Interviewer: The target is a DUF433 domain-containing protein, with this sequence: MTTNRIEINPDVMLGKPVIRGTRLPVELLLRKLSEDATEADLLDAYPRLTRADIQAALAYAADTLAHETIVLQPA

The starting binder is a nanobody: EVQLVESGGGVVQPGGSLRLSCAASGFTLSIDILSWVRQAPGKGPEWVSYIITNYDYTRYADSVKGRFTISRDNSKNTLYLQMNSLRPEDTALYYCAKPSYLPGGFILVLSSQGTLVTVSS

Structure prediction before any mutation:
Amino acid sequence: MTTNRIEINPDVMLGKPVIRGTRLPVELLLRKLSEDATEADLLDAYPRLTRADIQAALAYAADTLAHETIVLQPA
Amino acid sequence: EVQLVESGGGVVQPGGSLRLSCAASGFTLSIDILSWVRQAPGKGPEWVSYIITNYDYTRYADSVKGRFTISRDNSKNTLYLQMNSLRPEDTALYYCAKPSYLPGGFILVLSSQGTLVTVSS
Repeated sequence: MTTNRIEINPDVMLGKPVIRGTRLPVELLLRKLSEDATEADLLDAYPRLTRADIQAALAYAADTLAHETIVLQPA
Repeated sequence: EVQLVESGGGVVQPGGSLRLSCAASGFTLSIDILSWVRQAPGKGPEWVSYIITNYDYTRYADSVKGRFTISRDNSKNTLYLQMNSLRPEDTALYYCAKPSYLPGGFILVLSSQGTLVTVSS
């Protein structure tokens, strides 16, 4: 489920994780969501994108965060 | 402004249970990655669990699988961590967190004070 929809290919977007078949970077989708885009906004903007693709992108990001990037930042 | 405030920590005996809460305010995202992270004394941060909110997709660190359950209540904008069968090694300061998205990447930032869980006999 997690990575079968996410492609990492050095010849595509300089090896950045992308949604298979769309060339949309995982990072772009996450940024749009952080800027208050809704799921519907994304699906309307990118016709080949599916809800399962969005879930896969989020799962990929969450797994990455779980294993590599935790920053303690006192307020 | 985005704020996450943890509560529900305390002192329990081994085998006991606690339910942690994380109250969220200052954001309206319908989909997010919400995480529990803990830091034991003298150790670095350790990821515990995450949930992808709109899909209720959950994952757990191996050390807590079968004992901890992450969940949320959409109506209260609140994340929970149900901790059962607690062990002394679960003693830690527990944080909830959401990702900060940056150009070229994203990071998990612990910007709150956490809630302390102490498991001792």

Where does it sit?

Designer: It covers a helical face that includes the target's Leu33, Leu58 and Ala62, and pairs with a strand at target Val71 and Gln73. All structures and outcomes here are computed, with no experimental confirmation. Numbering is sequential along each chain, and residues are the binder's unless I assign them to the target.

Interviewer: What comes of isoleucine 31 to leucine, isoleucine 52 to leucine and tyrosine 55 to phenylalanine?

Designer: Predicted affinity rises, making this the current lead. Leu31 keeps the contacts with target Leu33 and Leu58 and also reaches target Glu39 and Ile54. Position 52 stays against target Leu58 and Ala59. Lacking a hydroxyl, Phe55 gives up hydrogen bonds to target Glu39 and Arg51, yet still rests on target Arg51, Ile54 and Gln55. Better nonpolar fit may outweigh those bonds.

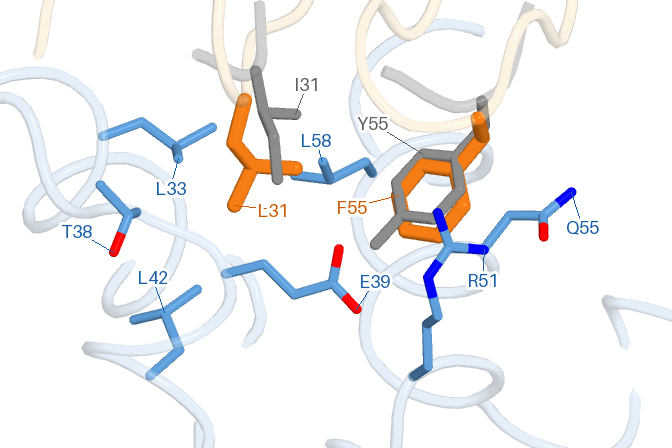
Tyrosine 55 to phenylalanine and isoleucine 31 to leucine, old side chains gray and new orange, with target residues including Leu33, Glu39 and Arg51 in blue. Throughout, dashed lines are the polar contacts of just the one model drawn; only those that persist from model to model count as bonds in the text.

Interviewer: From there, phenylalanine 55 to arginine and tyrosine 101 to histidine?

Designer: That design ranks far worse. Phe55 lies against target Arg51 in the current lead, and Tyr101 against target Arg31. Putting arginine beside arginine could cause repulsion, but the variant has no reliable placement to check.

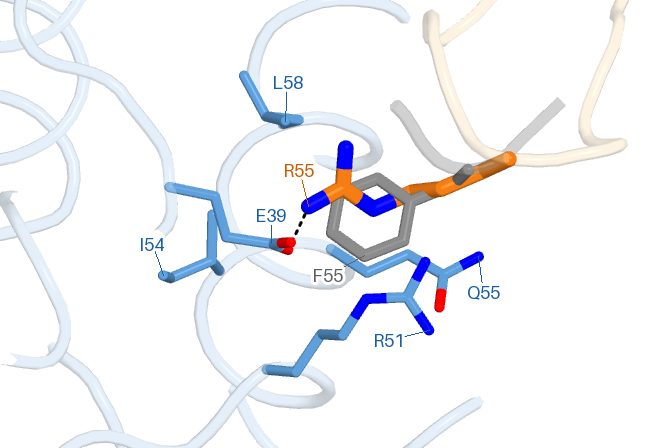
Phenylalanine 55 to arginine, near target Glu39, Arg51 and Ile54.

Interviewer: And threonine 28 to asparagine with valine 109 to phenylalanine?

Designer: It ranks better, and both swaps carry forward. Where Val109 meets only target Gln73, Phe109 nestles against target Leu65, Ile70 and Leu72, with backbone hydrogen bonds to target Val71 and Gln73. The ring plausibly anchors the strand pairing in a hydrophobic patch. Position 28, previously without a steady partner, gains a backbone hydrogen bond to target Asp36, so either swap may contribute.

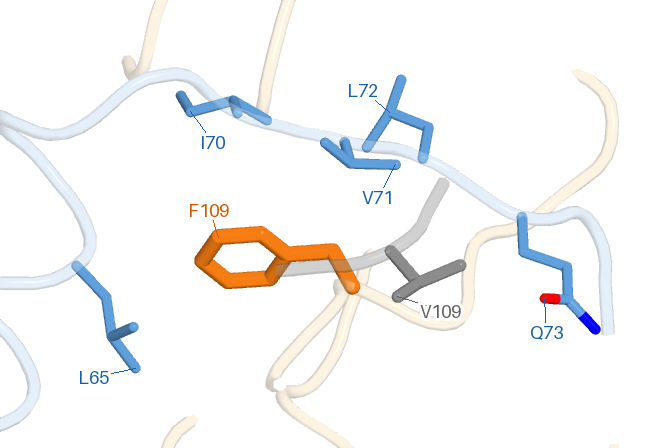
Valine 109 to phenylalanine, beside target Leu65, Ile70 and Leu72.

Interviewer: How about aspartate 32 to asparagine, phenylalanine 55 to aspartate and leucine 110 to histidine?

Designer: Predicted affinity falls. Position 32 hardly engages either way. His110 trades contact with target Gln73 for packing on target Leu72 and backbone bonds to target Gln73 and Ala75. Asp55 hydrogen-bonds to target Gln55 but loses the ring's packing, which may be the greater cost.

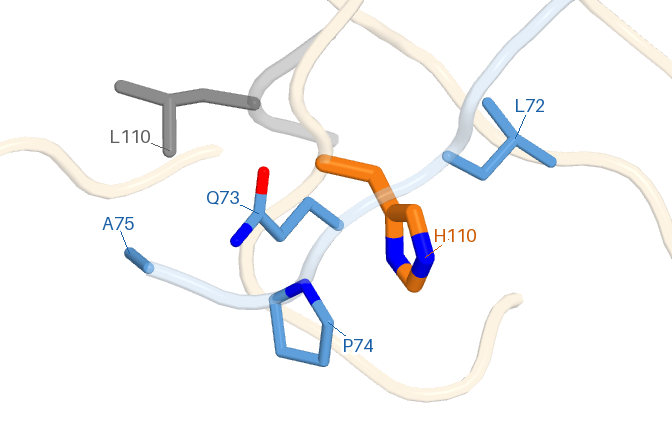
Leucine 110 to histidine, alongside target Leu72 through Ala75.

Interviewer: What about going back, leucine 31 to isoleucine and leucine 52 to isoleucine?

Designer: By the model, it is far less likely to bind. Ile31 no longer reaches target Glu39 and Ile54, while position 52 keeps its partners. Backbone bonds from Asn28 to target Asp36 and Tyr101 to target Ser34 also vanish. These side chains are isomers, so branching appears to matter at one or both positions.

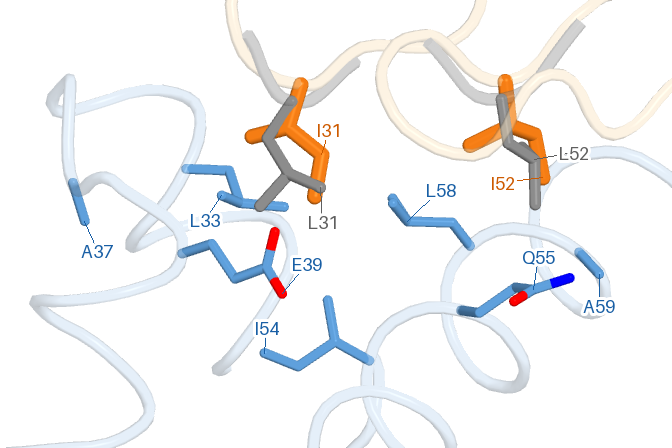
Leucine 31 to isoleucine and leucine 52 to isoleucine, with target Leu33, Ile54, Leu58 and Ala59.

Interviewer: Asparagine 28 to histidine, plus isoleucine 33 to threonine?

Designer: Predicted affinity drops sharply, and the pose is uncertain. In the current lead, Asn28 bonds to target Asp36 and Ile33 touches target Ala62. Threonine's hydroxyl may suit that nonpolar spot poorly, though histidine could also be responsible.

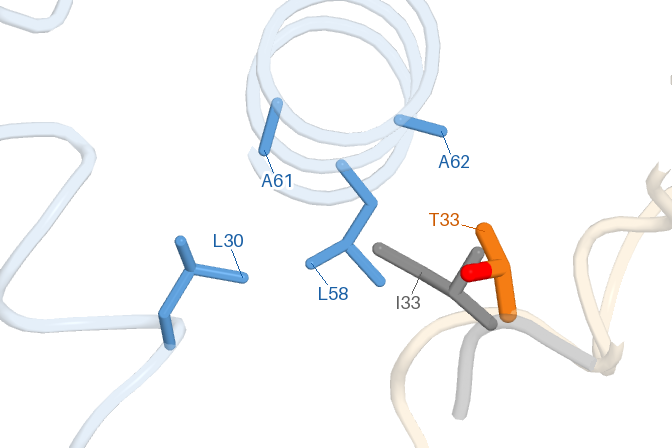
Isoleucine 33 to threonine, laid onto the earlier design's pose near target Leu58, Ala61 and Ala62.

Interviewer: What happens with leucine 31 to methionine and phenylalanine 55 to leucine?

Designer: It ranks much worse, with no dependable docking. Both original residues touch target Ile54. A flexible chain replaces a branched one and a branched chain replaces a flat ring, suggesting that hydrophobicity alone is insufficient here.

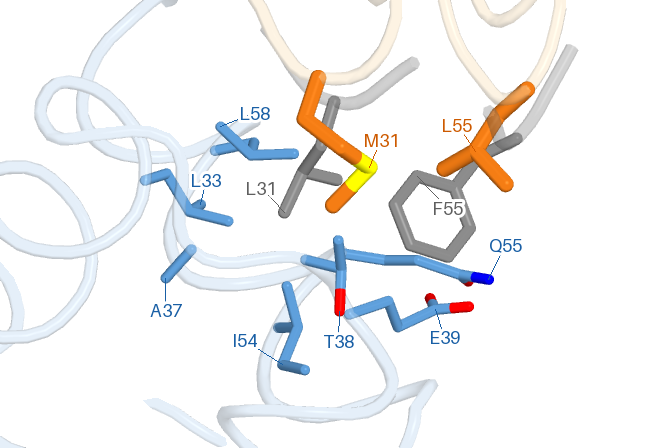
Leucine 31 to methionine and phenylalanine 55 to leucine, around target Leu33, Ile54 and Leu58.

Interviewer: And asparagine 28 to leucine with tyrosine 101 to phenylalanine?

Designer: This one ranks worse. Leu28 loses the bond to target Asp36. Phe101 still leans on target Leu30 and Arg31 but loses the bond to target Ser34. Both bonds use the binder's backbone, so the side chains may act by positioning their loops.

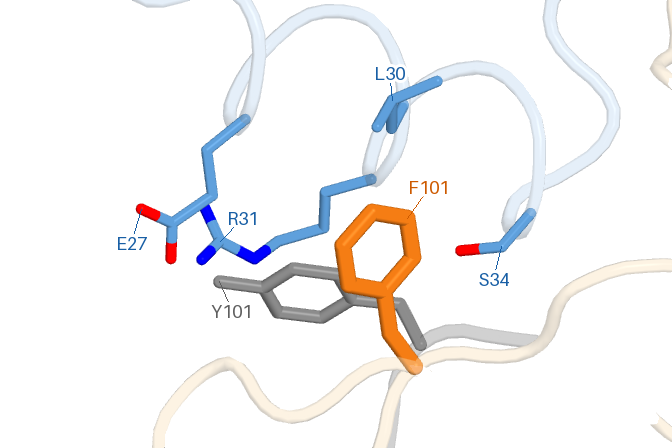
Tyrosine 101 to phenylalanine, by target Leu30, Arg31 and Ser34.

Interviewer: Leucine 52 to tryptophan and phenylalanine 106 to arginine?

Designer: Binding becomes far less likely, by the model. Leu52 fits against target Leu58 and Ala59, where tryptophan may be too bulky. Phe106 has no lasting target contact, but a charge could disturb its loop. Without a trustworthy pose, both ideas are guesses.

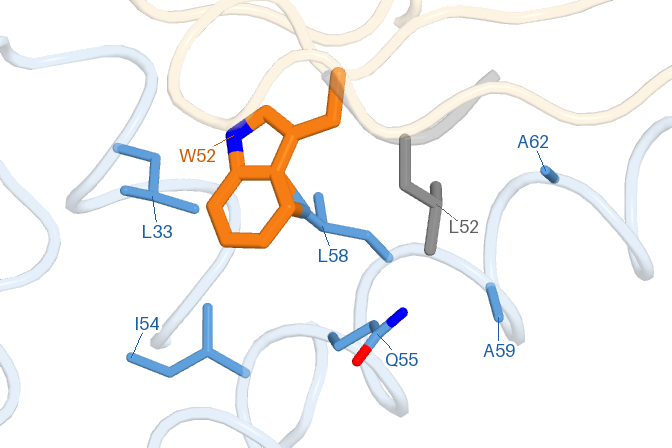
Leucine 52 to tryptophan, near target Gln55, Leu58 and Ala59.

Interviewer: How does tyrosine 50 to glutamate fare with phenylalanine 55 to tyrosine?

Designer: Predicted affinity falls steeply, leaving no clear pose. Tyr50 covers target Ala62 and hydrogen-bonds to target Asp63, so glutamate would remove a ring and bring two negative charges together. The restored hydroxyl at 55 cannot be judged separately.

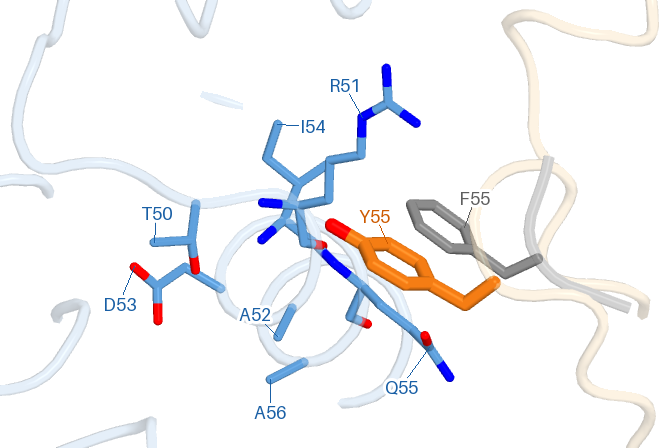
Phenylalanine 55 to tyrosine, laid onto the earlier design's pose beside target Arg51, Ile54 and Gln55.

Interviewer: Isoleucine 33 to leucine and arginine 59 to lysine?

Designer: The design ranks far worse and cannot be placed confidently. Beforehand, Ile33 contacts target Ala62 and Arg59 only grazes target Asp63. Those contacts do not explain so large a loss from such conservative swaps.

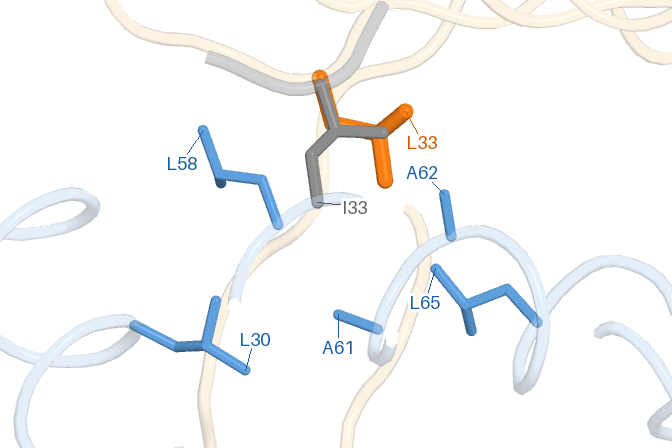
Isoleucine 33 to leucine, among target Leu58, Ala61, Ala62 and Leu65.

Interviewer: What of tyrosine 57 to aspartate, phenylalanine 109 to arginine and leucine 110 to asparagine?

Designer: There is a large fall in predicted affinity. In the current lead, Tyr57 rests on target Ala59, Phe109 on the hydrophobic patch and Leu110 on target Gln73. The new contacts are unresolved, but burying charged or polar groups there would probably be costly.

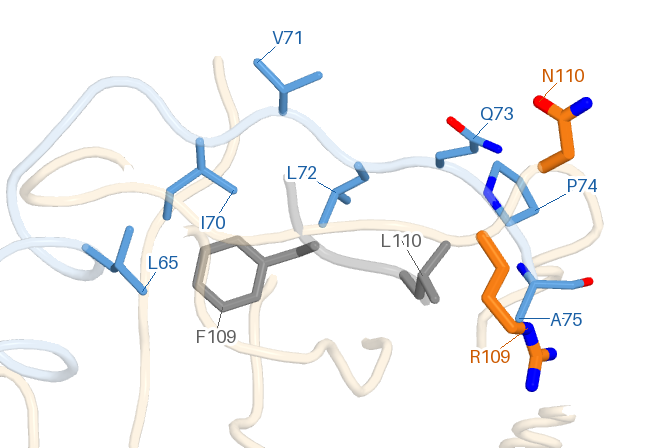
Phenylalanine 109 to arginine and leucine 110 to asparagine, laid onto the earlier design's pose by target Leu65, Ile70, Leu72 and Gln73.

Interviewer: Leucine 29 to phenylalanine with asparagine 54 to alanine?

Designer: It ranks better and becomes the current lead. Position 54 exchanges a hydrogen bond to target Glu39 for one from its backbone to target Arg51. Position 29 makes no steady contact before or after. Asn28 switches its bond from target Asp36 to the backbone of target Ala37, and Leu31 leaves target Leu58. The loops may settle differently, but the contacts give no clear reason for the gain.

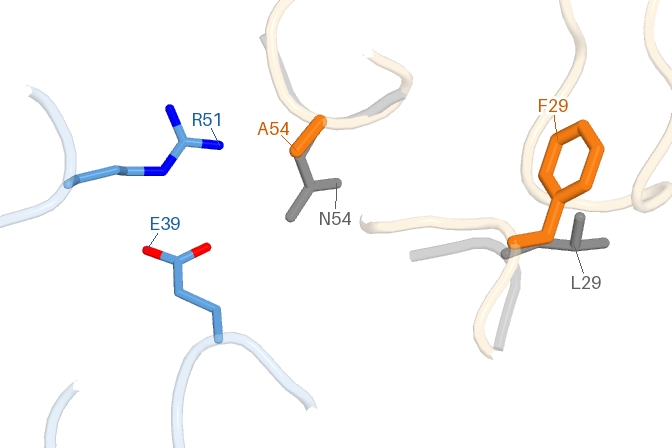
Asparagine 54 to alanine and leucine 29 to phenylalanine, with target Glu39 and Arg51.

Interviewer: Then tyrosine 50 to methionine and phenylalanine 109 to tryptophan?

Designer: That ranks far worse. Met50 touches target Ala62 and Ala66 but loses the hydrogen bond to target Asp63, which instead bonds with Tyr57 and forms a salt bridge with Arg59. Trp109 keeps phenylalanine's contacts. That points toward the loss of Tyr50, although tryptophan's bulk could also hurt.

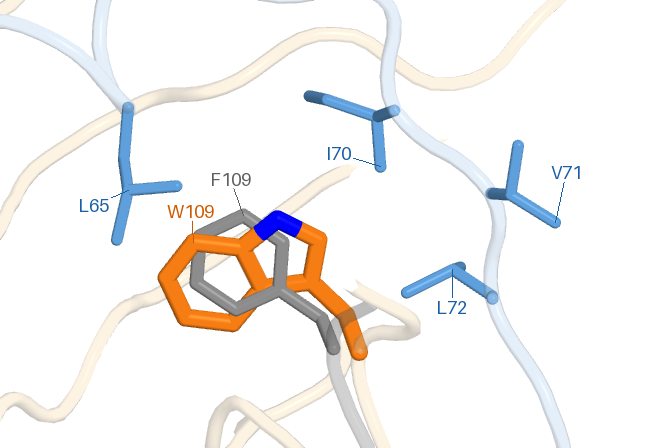
Phenylalanine 109 to tryptophan, beside target Leu65, Ile70 and Leu72.

Interviewer: Proline 103 to glycine, phenylalanine 106 to leucine and leucine 108 to histidine?

Designer: The model makes it less likely to bind. Position 103 stays unengaged, Leu106 gains target Leu30 and Leu65, and His108 moves from target Gln73 to target Leu65 and Ile70. However, Ile107 loses target Leu65, Val37 loses target Leu72, and Tyr101 loses its bond to target Ser34. The new contacts may come at the expense of more useful ones.

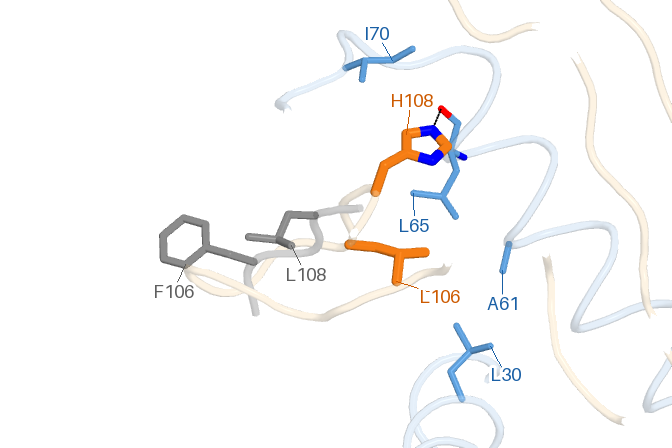
Leucine 108 to histidine and phenylalanine 106 to leucine, with the old binder laid onto the new pose near target Leu30, Leu65 and Ile70.

Interviewer: And serine 100 to glutamate with phenylalanine 109 to valine?

Designer: Predicted affinity falls. Ser100 only brushes target Ser34, and Glu100 finds no steady partner. Val109 gives up the hydrophobic patch and that position's backbone pairing, just skimming target Gln73. This fits a role for the ring, though glutamate may share the blame.

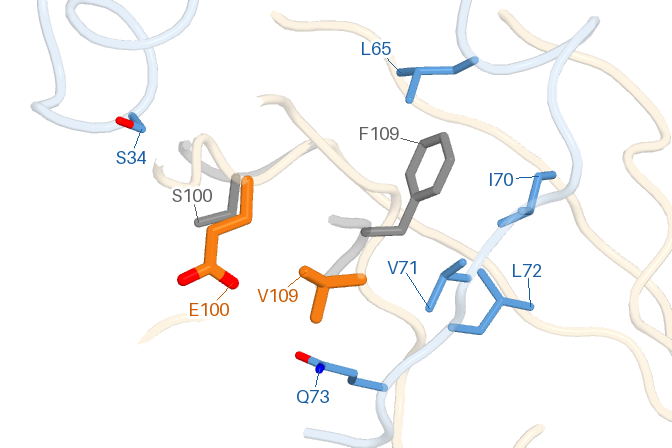
Phenylalanine 109 to valine and serine 100 to glutamate, with target Ser34, Leu65, Ile70 and Gln73.

Interviewer: Which design is best overall?

Designer: The one carrying Asn28, Phe29, Leu31, Leu52, Ala54, Phe55 and Phe109. It ranks far better than the start, with a moderately confident predicted interface. Its sequence is: EVQLVESGGGVVQPGGSLRLSCAASGFNFSLDILSWVRQAPGKGPEWVSYILTAFDYTRYADSVKGRFTISRDNSKNTLYLQMNSLRPEDTALYYCAKPSYLPGGFILFLSSQGTLVTVSS

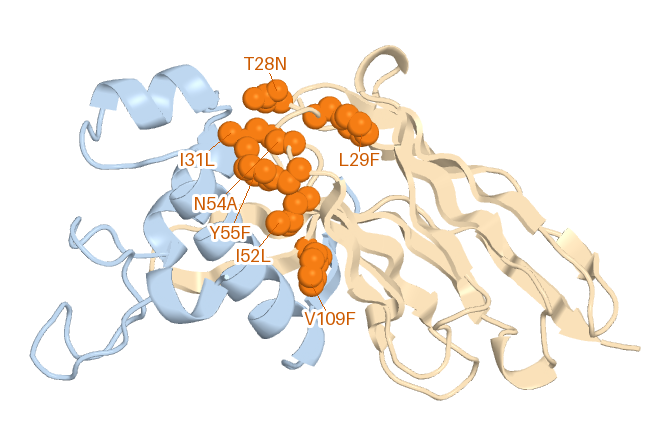
The whole final complex, target pale blue and binder pale orange, with side chains that differ from the start as orange spheres.

Interviewer: So what does this target want from a binder?

Designer: No swap appears alone, so each preference is an inference. On the helices, the predictions favor closely fitted nonpolar side chains: Leu31 by target Leu33, Ile33 and Leu52 around target Leu58, and Phe55 against target Arg51, Ile54 and Gln55. They favor Tyr50, with both a ring and a hydroxyl for target Asp63, and loops that keep the hydrogen bonds of Asn28, Ala54 and Tyr101. At the strand, they favor Phe109 against target Leu65, Ile70 and Leu72, with its backbone paired.

They disfavor designs that put charge at 50, 55 or 109, add bulk at 52, or reshape the side chains at 31 and 33, even with similar chemistry.